The target was 50S ribosomal protein L6.

Target sequence: MKYINFNNEIILIKNKYLFLKKINFGEVKIPNNLIVYLEKNILFIKSINFEKKNEISFYKQILNIIYGTNKLWESEVLVSGIGYKLFLNNNKLFLNLGYSDTKSINVPNYITIELKKDRILIKSIYKDKMGNFIKKIIQIKRFDPYKKKGIYLKNNIVLKKSSKKKQ

Starting minibinder sequence: GREEIREMVRELERALREGAPKHDLTQMMMQVAVALKAFYRARGDERRVRMLQEMIDLVFRIAEGGTREDMEEWIRMMRELANQ

The predicted pose of the binder on its target:
């Protein structure tokens, strides 16, 4: 069994949804293999039939949503290519990426986008859903290192093995 | 509060009549039992608190493959609480 103590967040369970609010509002569906209940300001999470993997996964998901209710998750997606244009219209992101047609992707209501010249700033309450959305954008035109064109995530470009010496 | 508990009970009763999935029912049953336990604990009614703890334990048994008799027992215990 996992538990979370809430201090300054508003928490409500209704039907099969957990609602959380501080600065931002978040919700999540309770999985069918868990029992989740709120006693005072403590949320309890227990697996049915000893499925503890799902217990830990949901616990971590809730912690990420708590963080998002206080401060949105943020990420930057880089767009490289001469003549590439991006614009937003009516909850859709439009991408002119050298194809014969303009590509588009729907922007979910839990995603906030700000377009810059060479990047897309993405914000969300939900870390996991933001990651899935970013993956969809990258798949439209994956970065080609030979042509140096495409869409990529700058985070985790780590030069871990700049070999300083051999011994 | 008491009115919030009454609303939870009405939702559970509707779900039972409509044949809601077992997970939905056990989730609602847990919320009702926990809320009532806190209500009676605040009033010092330790007899009802103990009964509601047994009802909470029964919800877990129902969720883990309990029988129709387990569900009927939980409902019977809830009705006993309401008649007091």

All structures and binding outcomes described here were computed, not measured.

The replacements Q31N and E64R are worth a look, because together they greatly improved predicted binding over the starting design. On binder helix 2, Q31 had rested against target I13 and hydrogen-bonded to the backbone of V36; the shorter N31 bonded to the backbone of target N15 instead. On helix 3, E64 had only grazed the target, whereas R64 lay against its I48 and F50 and hydrogen-bonded to the S47 backbone. This closer fit may have outweighed repulsion from nearby target K46, although neither replacement could be credited alone. The variant became the baseline.

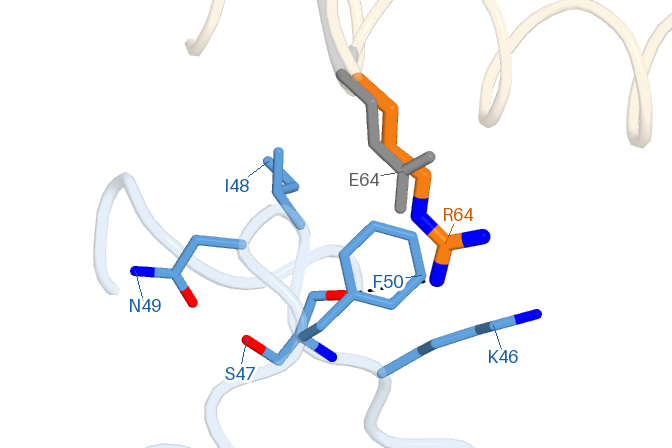
E64R beside target K46, S47, I48 and F50, with the old side chain in gray, the new one in orange and target residues in blue. Here and below, any dashes link polar atoms that lie close in one sampled model; some don't hold up in repeat predictions, and the text doesn't count them.

The next variant combined D24N and R64L, and it was predicted to bind more weakly than the baseline. Neutral N24, on helix 2, still touched target K16 but lost the salt bridge that aspartate had made. L64 kept contact with target F50 while giving up I48 and the hydrogen bond to S47. Either set of losses could have contributed, and neither replacement was kept.

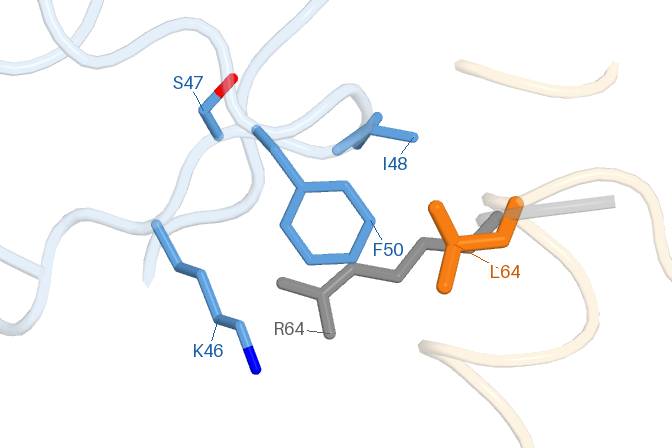
R64L with target K46, S47, I48 and F50.

Following I56K, the target was expected to be bound better than by the baseline. I56, on binder helix 3, had made no lasting contact with the target. K56 lay against target Y37 and formed a salt bridge with E39. Lysine probably suited this strand because its long carbon chain could cover the aromatic ring while its charged tip reached the acid. I56K was carried forward.

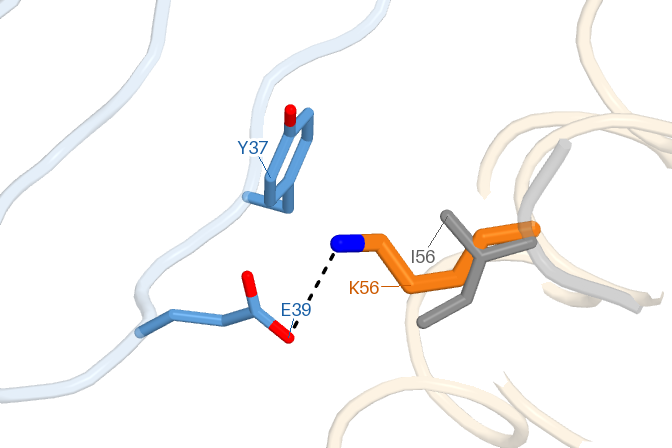
I56K with target Y37 and E39.

K37Y with A63L deserves attention, because the pair severely impaired predicted binding. Binder K37, on helix 2, had formed a salt bridge with target E39, and binder A63, on helix 3, had sat against target I48. The variant could not be placed reliably on the target, so its contacts were unknown. A lost charge and crowding by the larger leucine were both plausible causes. The baseline stood.

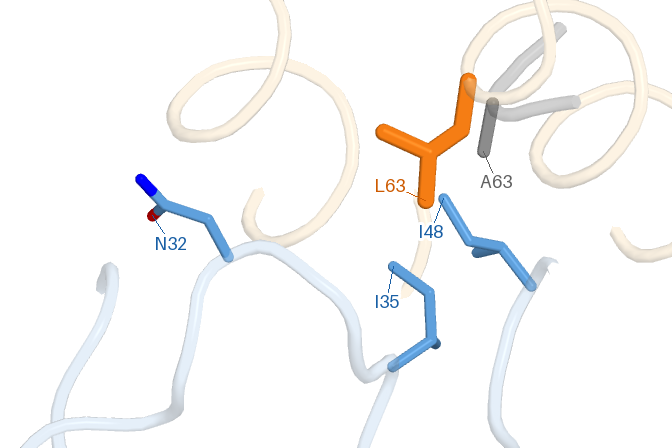
A63L with target N32, I35 and I48.

A variant carrying H23P and N31L was evaluated, and its computed binding was stronger than the baseline's. On helix 2, P23 stayed against target N32 without the histidine's hydrogen bond, while L31 exchanged a bond to the target's N15 backbone for contact with I13. Elsewhere, binder D24 lost its salt bridge, and binder R64 lost both its bond to target S47 and its closeness to the like-charged K46. Burying leucine against isoleucine may have helped offset the missing polar contacts. Both replacements entered the baseline.

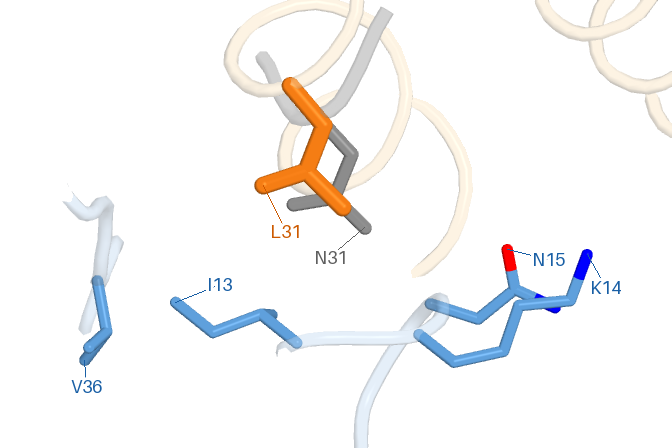
N31L with target I13, K14, N15 and V36.

After D24L and R41P, the target was predicted to be bound far less well. These helix 2 positions had touched target K16 and K40, respectively, and no dependable complex emerged for the variant. Leucine removed an acid from beside a lysine. Proline removed a pairing of like charges, but it lacks a backbone NH and may have disrupted the helix this far along its length. Both were discarded.

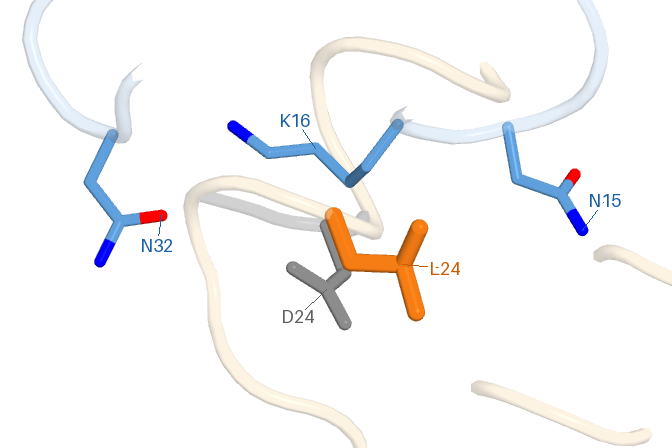
D24L, with the variant laid onto the baseline's pose, near target N15, K16 and N32.

M30I and F60L merit a look, because together they sharply reduced modelled binding. Binder M30 had covered target I35 and Y37 from helix 2, while F60 had met target I35 and K46 from helix 3. The variant's position on the target was uncertain. Both new residues were still hydrophobic, which suggested that reach and shape also mattered around I35. The baseline was unchanged.

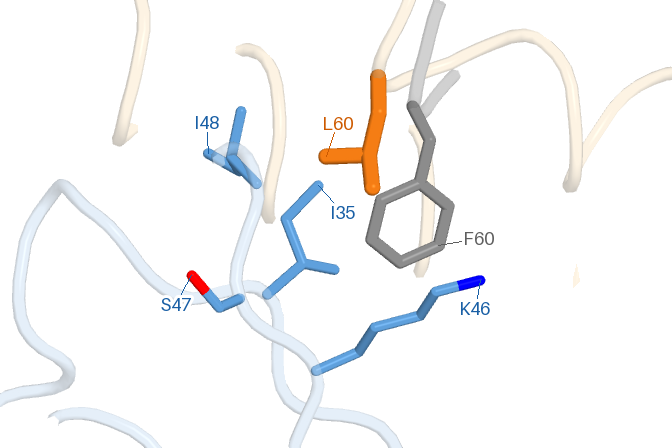
F60L, superimposed on the baseline's pose, with target I35, K46, S47 and I48.

K37N was evaluated with V59M, and this binder was predicted to bind far more weakly than the baseline. Asparagine removed the charge that had paired with target E39. Methionine lengthened a helix 3 side chain that had only skimmed target I35, and it may have disturbed the packing nearby. With no trustworthy bound structure, the contacts could not settle the cause. Neither was retained.

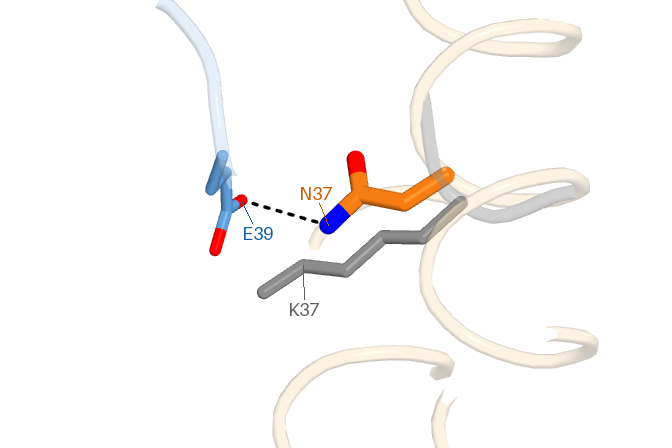
K37N with target E39.

Following Q27T and F60M, predicted binding fell far below the baseline, and no clear binding arrangement was found. Binder Q27, on helix 2, had touched target K16 and I30 and hydrogen-bonded to the V36 backbone. Threonine was probably too short to do the same, while methionine lacked the flat ring that F60 had set against target I35 and K46. The pair was dropped.

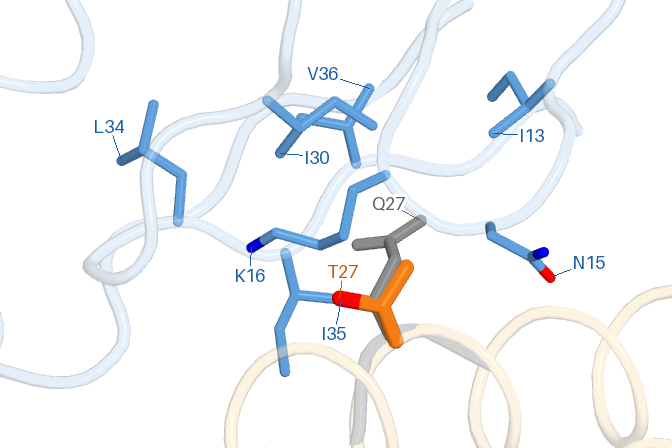
Q27T, overlaid on the baseline's pose, among target residues including K16, I30 and V36.

P23L with R64Y is worth examining, because it greatly weakened computed binding. Binder P23 had rested on target N32, and R64 on the target loop residues I48 and F50. An aromatic ring might have seemed a natural partner for that hydrophobic pair, but the variant had no reliable placement, and its contacts offered no explanation. The baseline remained.

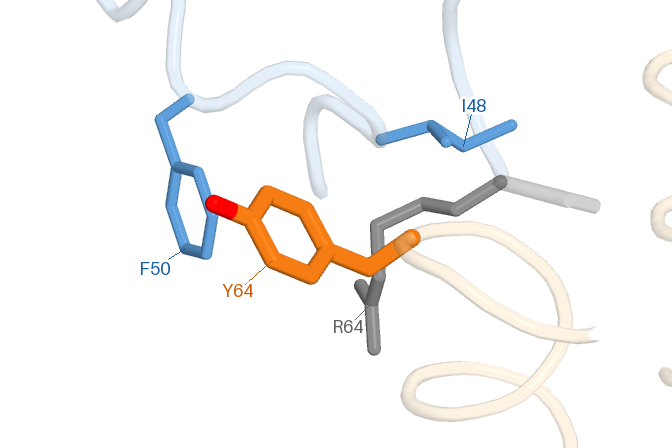
R64Y with target I48 and F50.

The variant with P23W and K37Y was predicted to bind more weakly than the baseline. W23 kept contact with target N32 and also reached I48, but Y37 only brushed target E39, losing the salt bridge. Binder D24 regained its bridge to target K16 and binder L31 met target Y37, while binder R41 and K56 no longer lay against target K40 and Y37, respectively. The added contacts apparently did not pay for this rearrangement, and the variant was set aside.

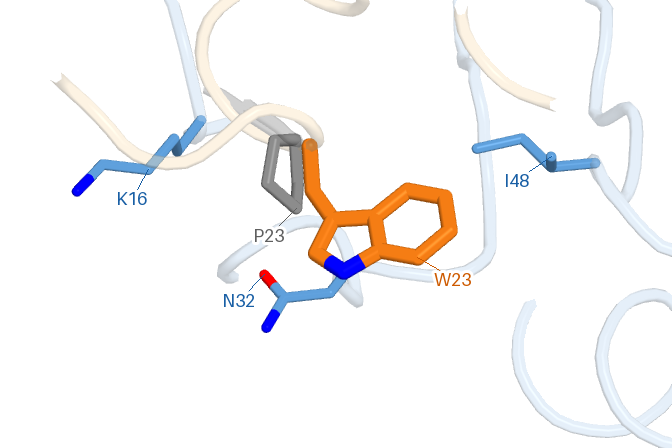
P23W with target K16, N32 and I48.

With M30Q and A63L in place, the target was expected to be bound far worse, and the complex could not be modelled with confidence. Glutamine put a polar amide where methionine had covered target I35 and Y37. Leucine again added bulk where alanine had fitted against target I48. Either could have spoiled the fit, and neither was carried forward.

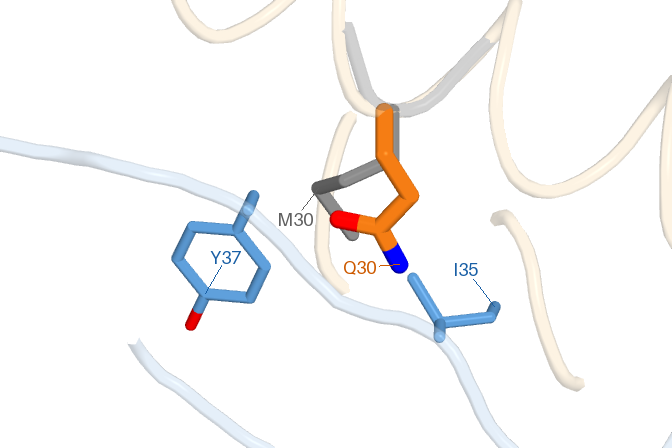
M30Q, laid onto the baseline's pose, with target I35 and Y37.

E11Q and K37N repay a look, because they left predicted binding about where it was. On binder helix 1, E11 had formed a salt bridge with target K14 and a hydrogen bond with N15; Q11 held neither. N37 lost the bridge to target E39, and binder M28 lost contact with target N15. These interactions seemed dispensable, perhaps because water competes well for exposed charges. The result also cast suspicion on V59M in the earlier variant containing K37N. The baseline was kept.

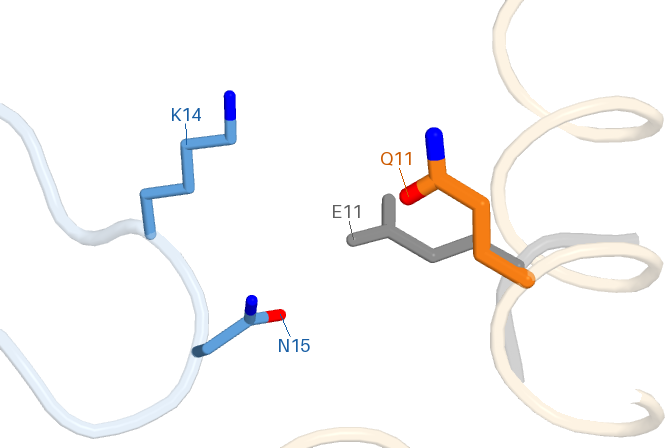
E11Q with target K14 and N15.

P23T and R64F were evaluated together, and modelled binding was far weaker than the baseline's. T23 touched target N32 and I48, while F64 retained target F50 but lost I48. Such modest contact changes did not explain so large a drop. Leucine, tyrosine and phenylalanine at binder position 64 had now all appeared in poorer variants, though always beside another replacement. Both replacements were left out.

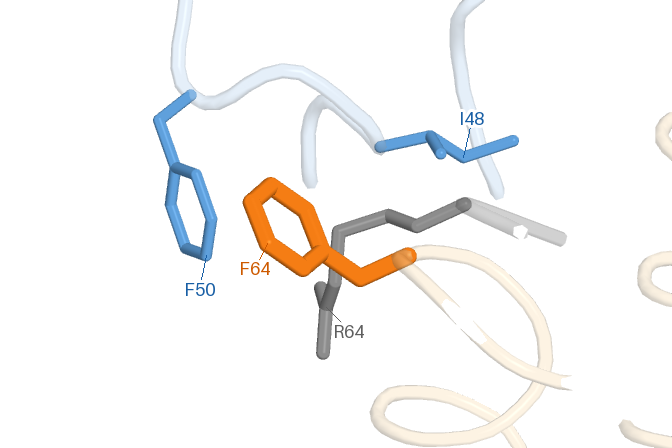
R64F with target I48 and F50.

Following E46L, the target was predicted to be bound about as well as before. This position on binder helix 3 made no persistent target contact as either glutamate or leucine, which probably explained why exchanging a charge for a hydrophobic group mattered so little. The baseline kept E46.

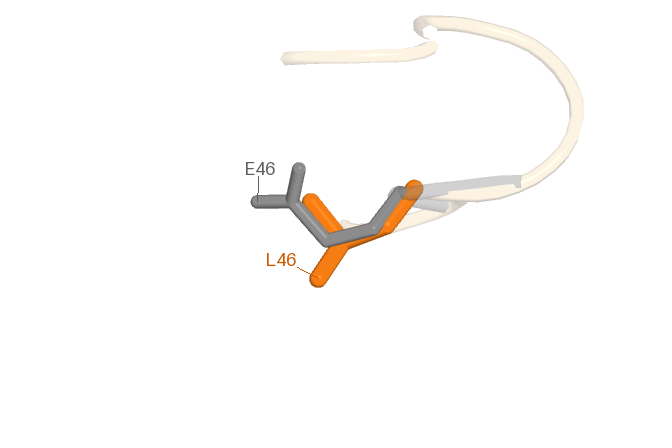
E46L on the binder, with no target residue close enough to be drawn.

P23H with A63I is instructive, because it severely impaired predicted binding and left no credible bound arrangement. The baseline residues had touched target N32 and I48, respectively. Histidine had already been accommodated at position 23 in earlier designs, so the branched isoleucine was the likelier cause. Together with the A63L variants, this suggested little spare room at binder position 63. The baseline did not change.

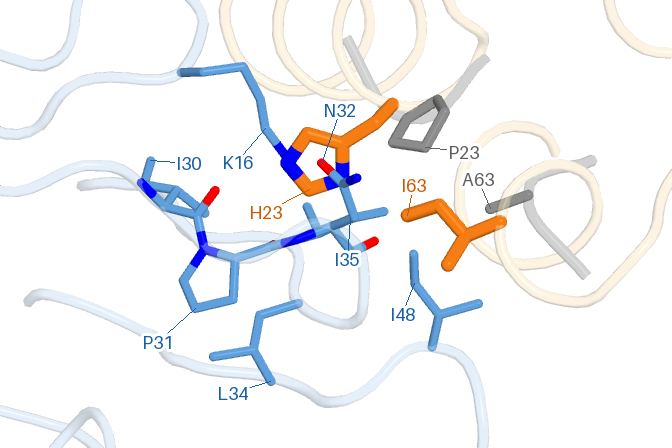
A63I and P23H, overlaid on the baseline's pose, with target residues including N32, I35 and I48.

R64E was evaluated alone, and this binder was predicted to bind about as strongly as the baseline. Glutamate kept contact with target I48 and, in place of F50, lay against N49 and hydrogen-bonded to its backbone. A positive charge therefore seemed unnecessary in this setting; a flexible side chain with either charge could apparently fit the loop. R64 stayed.

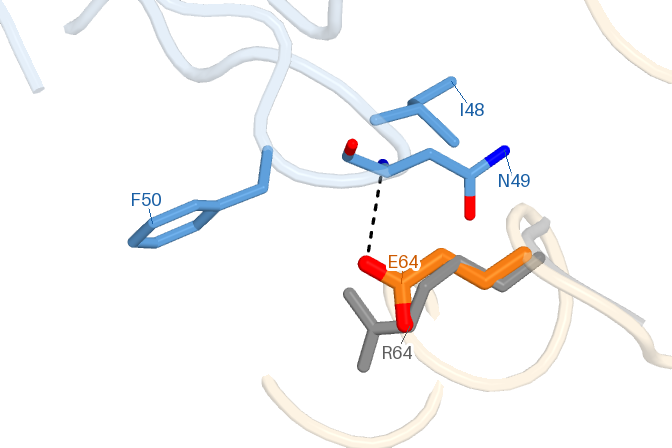
R64E with target I48, N49 and F50.

The best design overall carried H23P, Q31L, I56K and E64R. It was predicted to bind far better than the starting design, and its interface was modelled with confidence.

Final sequence: GREEIREMVRELERALREGAPKPDLTQMMMLVAVALKAFYRARGDERRVRMLQEMKDLVFRIARGGTREDMEEWIRMMRELANQ

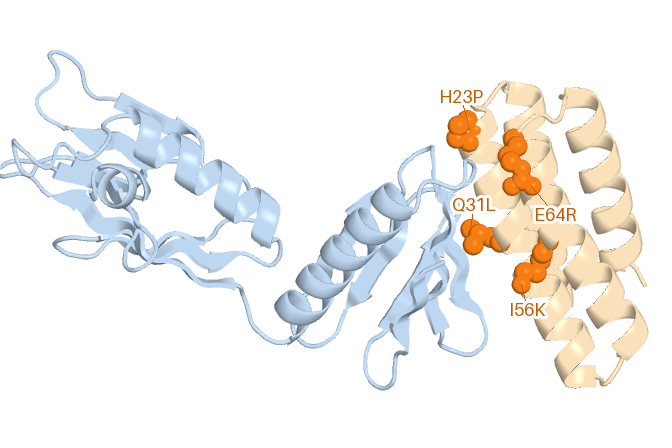
The whole final complex, with the target in pale blue, the binder in pale orange and side chains that differ from the start as orange spheres.

The predictions favored a binder whose helices 2 and 3 covered the target's hydrophobic strand residues: L31 against target I13, M30 and F60 around target I35, and V34 against target Y37. Around that core, they favored a glutamine at binder position 27 reaching the target's V36 backbone, a compact proline at 23, an aspartate at 24 near target K16, and a small alanine at 63. Most of these preferences were inferred from contacts and paired replacements. The clearest evidence was for lysine at 56, which engaged both target Y37 and E39.

Binder position 64 accepted arginine or glutamate, and the salt bridges from binder E11 and K37 could be given up with little predicted cost. The paired variants argued against bulk at binder positions 63 and perhaps 59, hydrophobic or aromatic residues at 64, proline late in helix 2, and changes to the reach or shape of Q27, M30 and F60.